# Antibody Fv variants against the PhiH1 repressor-like protein

The target is the PhiH1 repressor-like protein from Halobacteria.

Target sequence: MDESTTDASDEPAAETESENEAEQETDAEWMDPADKPILEFLQSEDAFEPSQLDEAGLCPGNFGAYRCRELTKYGLLNNPMTGVYEVSERGEQYLDGELDPSELEPDE

Starting Fv, numbered sequentially along each chain: VH: QITLKESGPTLVKPTQTLTLTCTVSGFSLTSHNVNWIRQPPGKALEWLGVISSSGNTGYNAAFMSRLTITKDNSKNQVVLTMNNMDPVDTATYYCARAIDEPGNHAFAYWGQGTLVTVSS VL: DIQMTQSPSSLSASVGDRVTITCKASQDIIDALAWYQQKPGKAPKLLIYDATTRHTGVPDRFSGSGYGTDFTFTISSLQPEDIATYFCQQYFLSPLTFGQGTKLEIK

This is the structural model for those sequences.
């Protein structure tokens, strides 16, 4: 054997768990992983159309429009005109870590 | 209590400019958008555009080149200007406001409408 | 632009009948759909919004269903005062667009 039991180093460092935070990237059950990137993208815009998400490579335009509608219902976006979105005051607070989105409820 | 009312000329000659005024009551133009919609006789409603509470505008691309929407918050007035009128622009013109729901642009409040005839 | 196609374009029914009108969007609009009633010489009246939600004061016989591209408007038991034209409208993307309308008549 001299099967040096130093094979105890079989297990790689545990850092693999930390980079796989996909299931933890949503800060609330109602959110989608695309939501935070959408909000971050919109921070640089005063007004924004969902087709621009597709052009930026963030998500397909229809899916982006769907998520923008959901983010508006939860108060993280304003929808000042149909098809036009901007980050709300609450959306800014969320991005700054000052608001817990799990406490939000959708407006119908 | 919430009301909108369109006023302006009912007869316009081809090439002339149409100016219509929507006078609102029961809400503030600084808090709500106002939309313009028209309906040609016997045809579908056509959305023309909107002016937001902050004064930004959105226009239907089909009309954008000849359409302007402005407002005076203190007078509770929203003004539609449409250049180069043509007989096909004969329609009843409405101003309308959306329901009080975030991100909802269904129109709960309408003016009575004004028929504008474009004829030689 | 999102086209809204209604069916049928006109309809005759008897008092007490169940009436169904459909509206099809040319692309997915989720639930961003309203239904209106318009009587001759009058402005449209909002009946249903968000595809299924009855506006305040609208009688229970009016209902809406659907999601995505296919939407249905139903009058469960037609009344004489329901003679009107009915329109769907999408508010998912600009420009806002309306169906061509369904003219409802009483036999």
């Amino acid at each position: 054997m001299d099967e040096s039991t130093t094979d105890a180093s079989d297990e790689p460092a545990a850092e693999t768990e930390s980079e796989n935070e996909a299931e933890q990237e949503t800060d609330a059950e109602w959110m989608d992983p695309a939501d935070k990137p959408i909000l971050e993208f919109l921070q640089s815009e005063d007004a924004f159309e969902p087709s621009q998400l597709d052009e930026a490579g963030l998500c397909p335009g229809n899916f982006g429009a769907y998520r923008c509608r959901e983010l508006t219902k939860y108060g993280l976006l304003n929808n000042p005109m149909t098809g036009v979105y901007e980050v709300s005051e609450r959306g800014e607070q969320y991005l700054d870590g000052e608001l817990d989105p799990s406490e939000l409820e959708p407006d119908e | 209590q919430i009301t909108l009312k369109e006023s302006g000329p009912t007869l316009v000659k081809p090439t002339q400019t149409l100016t219509l005024t929507c006078t609102v009551s029961g809400f503030s133009l600084t808090s709500h958008n106002v939309n313009w919609i028209r309906q040609p006789p016997g045809k579908a409603l056509e959305w023309l555009g909107v002016i937001s509470s902050s004064g930004n505008t959105g226009y239907n691309a089909a009309f954008m080149s000849r359409l302007t929407i402005t407002k005076d918050n203190s007078k509770n007035q929203v003004v539609l200007t449409m250049n180069n009128m043509d007989p096909v622009d004969t329609a009843t013109y409405y101003c309308a406001r959306a329901i009080d729901e975030p991100g909802n642009h269904a129109f709960a409040y309408w003016g009575q409408g004004t028929l504008v005839t474009v004829s030689s | 632009d999102i086209q809204m196609t209604q069916s049928p374009s006109s309809l005759s029914a008897s008092v007490g009948d169940r009436v169904t009108i459909t509206c099809k969007a040319s692309q997915d609009i989720i639930d961003a759909l309203a239904w209106y009633q318009q009587k001759p010489g009058k402005a449209p009246k909002l009946l249903i919004y968000d595809a299924t939600t009855r506006h305040t004061g609208v009688p229970d016989r009016f209902s809406g269903s659907g999601y995505g591209t296919d939407f249905t408007f139903t009058i469960s038991s037609l009344q004489p005062e329901d003679i009107a034209t009915y329109f769907c409208q999408q508010y998912f993307l600009s420009p806002l667009t309306f169906g061509q309308g369904t003219k409802l008549e009483i036999k």

All structures and outcomes here are computed predictions, not measurements, and real binding may differ.

## 1. Light I30->F and light Y91->D

With light I30->F and light Y91->D together, the Fv is predicted to bind far more tightly than the starting design. In CDR-L1, F30 rests against target Y66, as the isoleucine does. In CDR-L3, Y91 only grazes target R69 and T82, whereas D91 forms a salt bridge and a backbone hydrogen bond with R69.

The backbone of heavy G103 also bonds to target R69, and heavy P102 meets target T72. Light D31 loses its bridge to R69 and sits near the like-charged target E70, while heavy H105 loses contact with target M81 and the N79 backbone. Pairing the arginine with a well-placed carboxylate plausibly helps, but neither swap can be credited alone. This variant becomes the template, the running best on which further swaps are made.

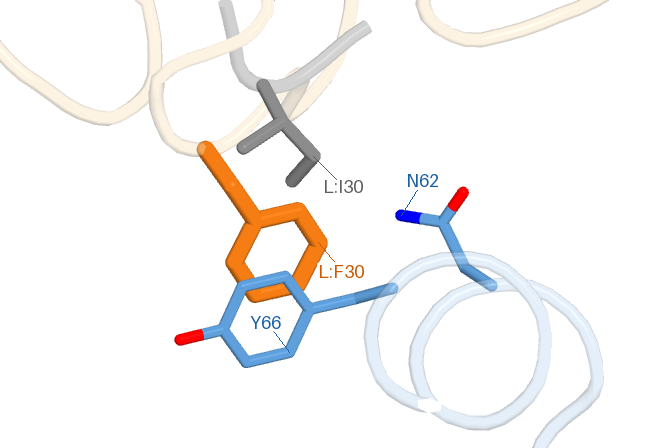
Light I30->F beside target N62 and Y66, with the old side chain in gray, the new one in orange and target residues in blue. Throughout, dashed lines are the polar contacts of just the one model drawn; the text follows the consensus of the predictions, so the two can differ.

## 2. Heavy V50->Y

Predicted affinity decreases sharply with heavy V50->Y in CDR-H2. Both side chains lie against target M81, but heavy H105 loses its contact with target T82, while light D31 regains its bridge to target R69. The phenol ring may be too bulky for the space beside this target loop. The template keeps valine.

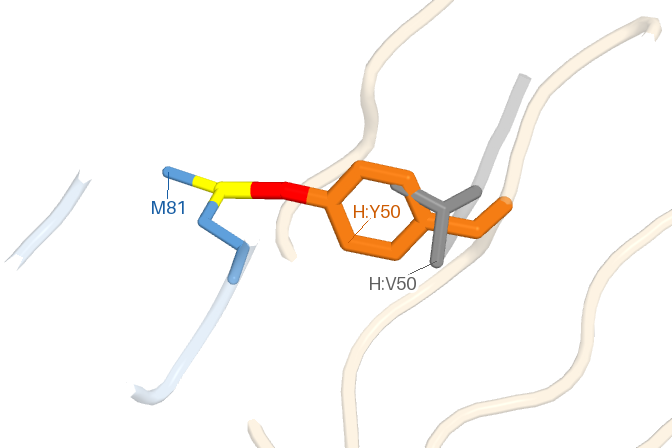
Heavy V50->Y beside target M81.

## 3. Heavy E101->Y

Heavy E101->Y in CDR-H3 leaves predicted affinity about the same. The glutamate lies near target D107, another negative charge, and the tyrosine leans on target E108 instead. Removing a repulsion might be expected to help, but these residues end the target chain and may be too mobile to matter much. The swap is not kept.

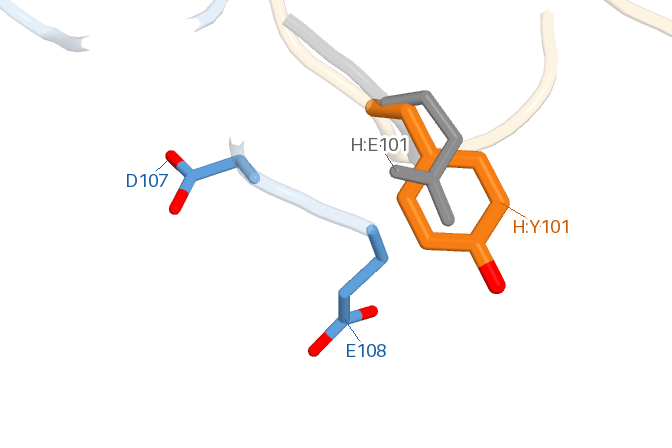
Heavy E101->Y with target D107 and E108.

## 4. Heavy S52->F

The variant carrying heavy S52->F in CDR-H2 is predicted to bind much more weakly. Serine sits against target M81, whereas the phenylalanine cannot be placed reliably, so its contacts offer no explanation. A lack of room for the ring is one possibility. Serine stays.

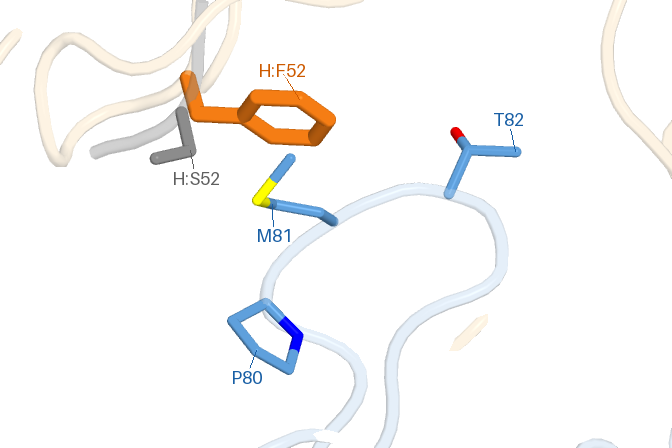
Heavy S52->F with target P80, M81 and T82.

## 5. Heavy G58->D

Swapping heavy G58->D in CDR-H2 makes little difference to predicted affinity. Aspartate turns the glycine's marginal contact with target M81 into a fuller one, and light F30 reaches target N62. A carboxylate probably gains little from touching a nonpolar methionine. The template is unchanged.

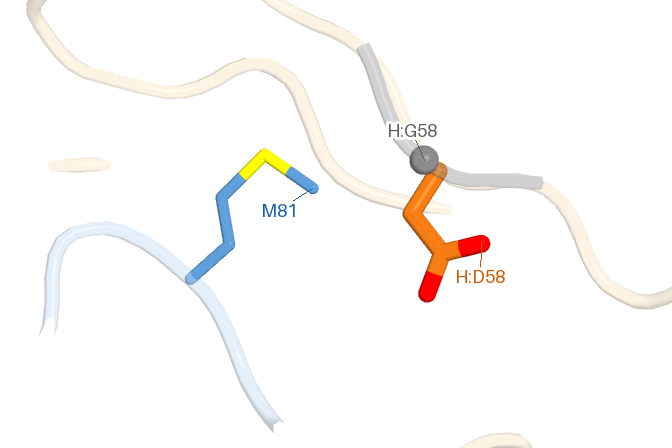
Heavy G58->D next to target M81.

## 6. Heavy N104->V

Predicted affinity increases with heavy N104->V in CDR-H3. Asparagine only brushes target R69, and valine is similarly peripheral to target R69 and K73. Elsewhere, light L96 settles against target T82.

The valine's own contacts do not explain the gain. Its branched side chain may restrict the loop to a favorable shape. Heavy V104 joins the template.

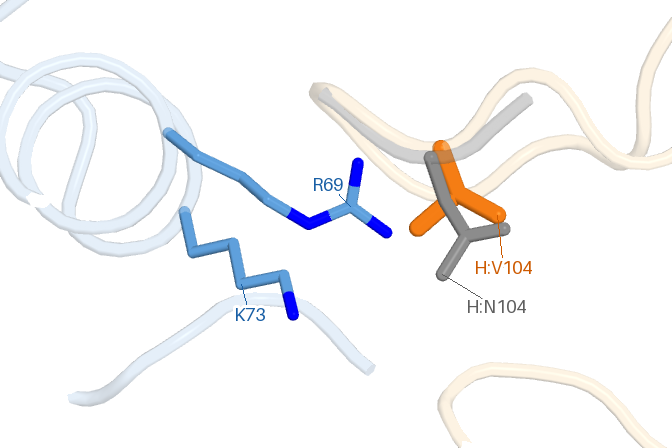
Heavy N104->V with target R69 and K73.

## 7. Light D50->E and light L96->N

Combining light D50->E with light L96->N gives a variant predicted to bind more weakly. In CDR-L2, E50 preserves the salt bridges to target R69 and K73, and its like-charged neighbor shifts from target E108 to D107. In CDR-L3, N96 replaces the leucine's nonpolar contact with target T82 by a hydrogen bond.

Light D91 loses its backbone bond to target R69, and heavy P102 leaves target T72, although heavy H105 gains contact with target N79 and light D31 bridges to R69. The longer acid may disturb the arrangement around the arginine, or the amide may be costly to bury. The two effects cannot be separated, and neither swap is kept.

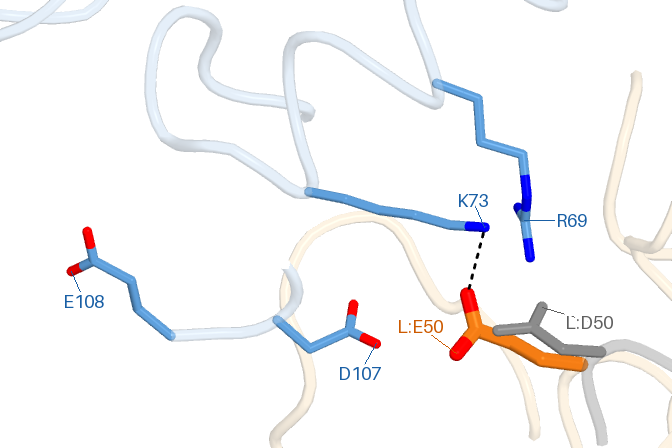
Light D50->E among target R69, K73, D107 and E108.

## 8. Heavy E101->D

With heavy E101->D, predicted affinity holds roughly level. Glutamate only skims target D107 and E108 in this template, and the shorter aspartate has no persistent partner. Heavy P102 loses its contact with target T72 at no evident cost. The template retains glutamate.

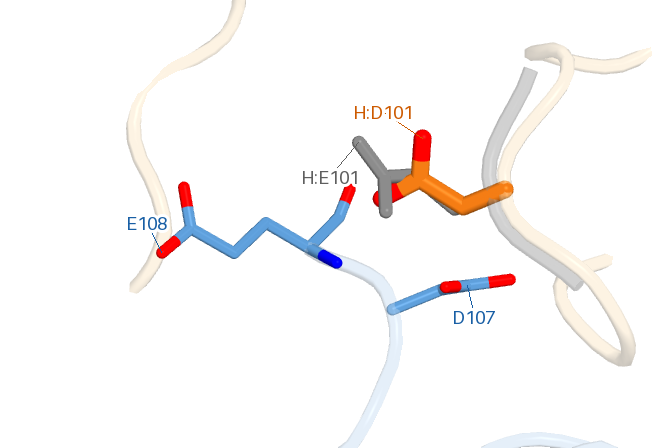
Heavy E101->D with target D107 and E108.

## 9. Heavy T57->F

The heavy T57->F variant is predicted to bind about as tightly as the template. Threonine and phenylalanine both make only glancing contact with target M81. This CDR-H2 position seems to lie at the rim, where a ring fits but buries little surface. The swap is set aside.

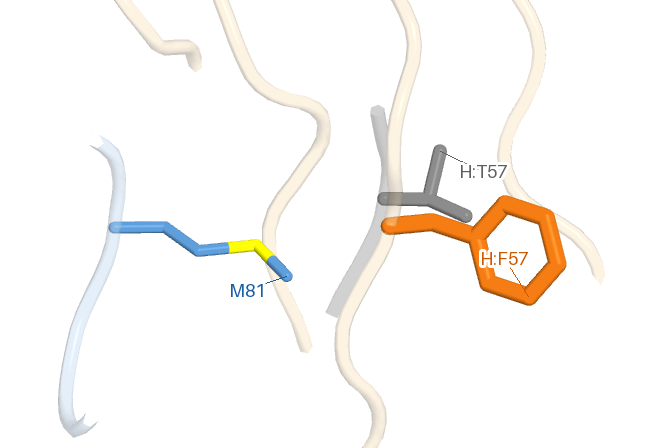
Heavy T57->F near target M81.

## 10. Light F92->L

Light F92->L in CDR-L3 yields an Fv predicted to bind more tightly. Leucine covers the same helical patch as phenylalanine, made up of target N62, A65 and Y66. The difference lies in its neighbors: light F30 now reaches target F63, and light L93 meets target N62 and A65.

A smaller, more adaptable hydrophobic side chain probably lets both light-chain loops fit the helix more closely. Light L92 is carried into the template.

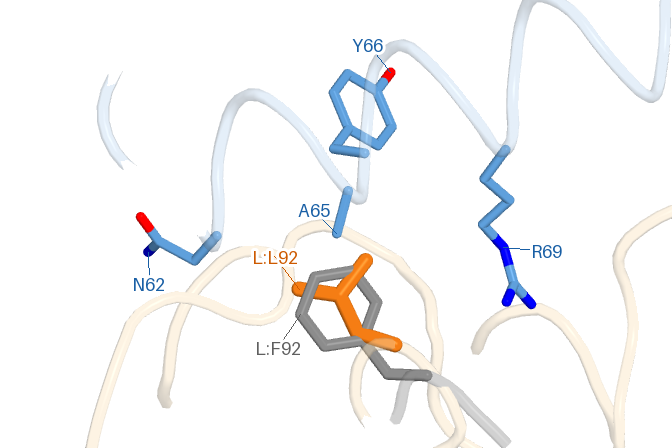
Light F92->L with target N62, A65, Y66 and R69.

## 11. Heavy G103->L and light F30->I

When heavy G103->L is paired with light F30->I, predicted affinity decreases steeply. In CDR-H3, leucine touches target R69, T72, K73 and N79, but the glycine's backbone hydrogen bond to R69 is gone. Light I30 holds target Y66 while giving up N62 and F63.

Heavy P102 also parts from target T72 and D107, and heavy W47 from target T82, though light D31 regains its bridge to R69. Leucine may wedge the surfaces apart, and isoleucine may cover too little of the helix. The share of each is unknown, and both swaps are dropped.

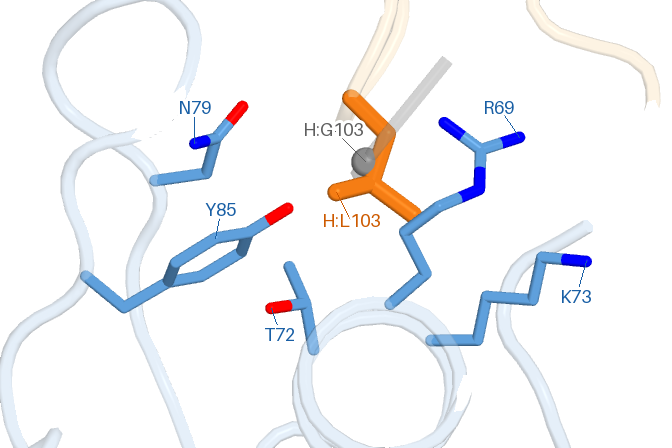
Heavy G103->L among target R69, T72, K73, N79 and Y85.

## 12. Light S94->H

Light S94->H in CDR-L3 is predicted to make the Fv bind far more weakly. Histidine contacts target T82 as serine does, but the framework residue heavy W47 no longer reaches that threonine. The imidazole may crowd a spot where heavy and light chains meet the target loop. Serine remains in the template.

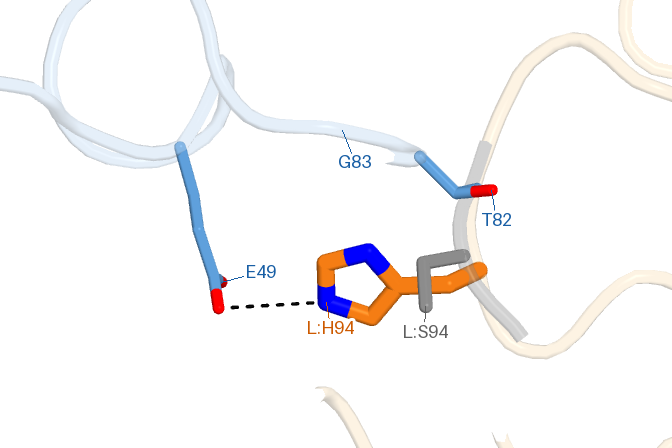
Light S94->H with target E49, T82 and G83.

## 13. Light D31->I

Predicted affinity is essentially unchanged by light D31->I in CDR-L1. The swap removes a negative charge near target E70, leaving an isoleucine at the fringe of target Y66, E70 and K73. Light S94 loses its contact with target T82. Any relief from repulsion appears small or offset, and the template keeps aspartate.

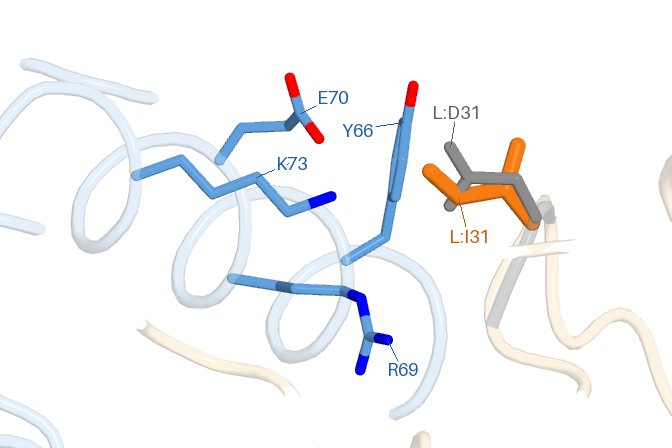
Light D31->I near target Y66, R69, E70 and K73.

## 14. Heavy G103->S

Heavy G103->S has no clear effect on predicted affinity. Serine preserves the backbone hydrogen bond to target R69, adds a bond to that residue's backbone, and nestles against target R69 and T72. The position seems to admit a small side chain, though the added contacts bring no evident benefit. Glycine stays.

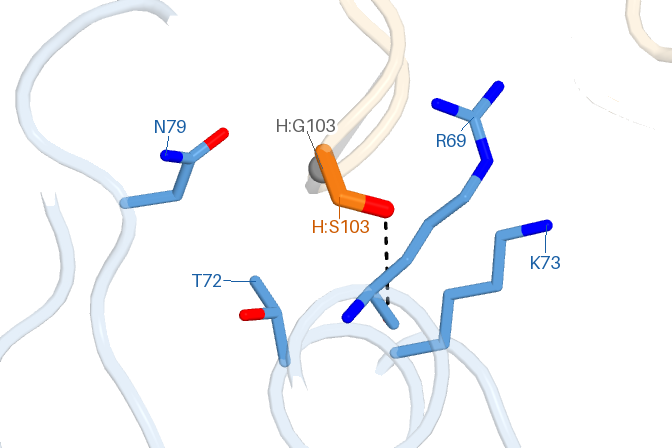
Heavy G103->S with target R69, T72, K73 and N79.

## 15. Heavy E101->I

After heavy E101->I, the Fv is predicted to bind much as before. Isoleucine rests on target E108, which glutamate hardly reaches, and heavy P102 slips off target T72. Together with the tyrosine and aspartate variants, this suggests that neither charge nor shape matters much here. The swap is not adopted.

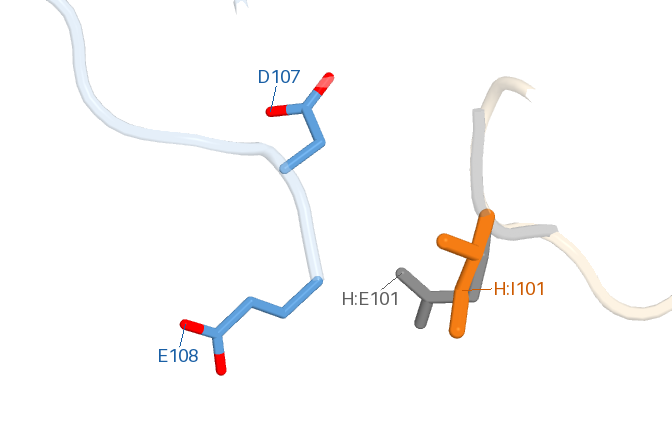
Heavy E101->I beside target D107 and E108.

## 16. Heavy N56->I

Heavy N56->I in CDR-H2 scarcely moves predicted affinity. Isoleucine lies against target M81 more fully than asparagine does, but heavy S52 loses its contact with the same methionine. One contact apparently substitutes for the other, and the template stays as it is.

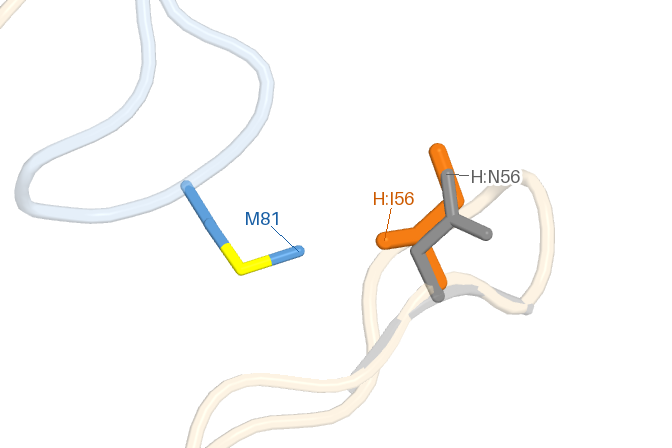
Heavy N56->I next to target M81.

## The final design and what the predictions favor

The best design is variant 10, which carries light I30->F, light Y91->D, light F92->L and heavy N104->V. It is predicted to bind far more tightly than the starting Fv, and its interface is modelled with confidence.

Final sequence: VH: QITLKESGPTLVKPTQTLTLTCTVSGFSLTSHNVNWIRQPPGKALEWLGVISSSGNTGYNAAFMSRLTITKDNSKNQVVLTMNNMDPVDTATYYCARAIDEPGVHAFAYWGQGTLVTVSS VL: DIQMTQSPSSLSASVGDRVTITCKASQDIFDALAWYQQKPGKAPKLLIYDATTRHTGVPDRFSGSGYGTDFTFTISSLQPEDIATYFCQQDLLSPLTFGQGTKLEIK

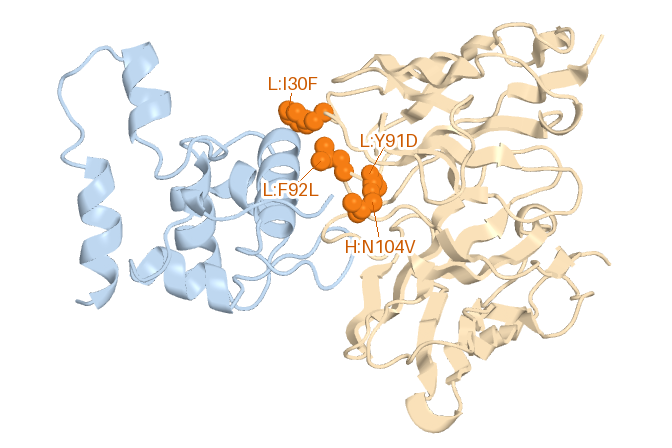
The whole final complex, with the target in pale blue, the binder in pale orange and side chains that differ from the start as orange spheres.

The predictions favor acidic side chains facing the target's basic residues. Light D50 pairs with target R69 and K73, while light D91 and the backbone of heavy G103 also hold R69. Glycine or serine suits heavy 103, and valine is preferred to asparagine at heavy 104.

Against target N62, F63, A65 and Y66, they favor a close-fitting hydrophobic surface built from light F30, L92 and L93. Fit seems to count for more than size, since leucine does better than phenylalanine at light 92.

Along the target loop from N79 to T82, heavy N33 and H105 supply hydrogen bonds. Heavy V50 and S52 meet target M81, and heavy W47 with light S94 and L96 surrounds target T82. The predictions favor compact side chains at heavy 50, heavy 52 and light 94, where each ring tried sharply decreases predicted affinity.

Two pairs are also disfavored, though their members are not tested singly: light E50 with light N96, and heavy L103 with light I30. The swaps tried at heavy 56, 57, 58 and 101 and at light 31 are tolerated, but added contact or removed repulsion at these edges brings no clear predicted gain.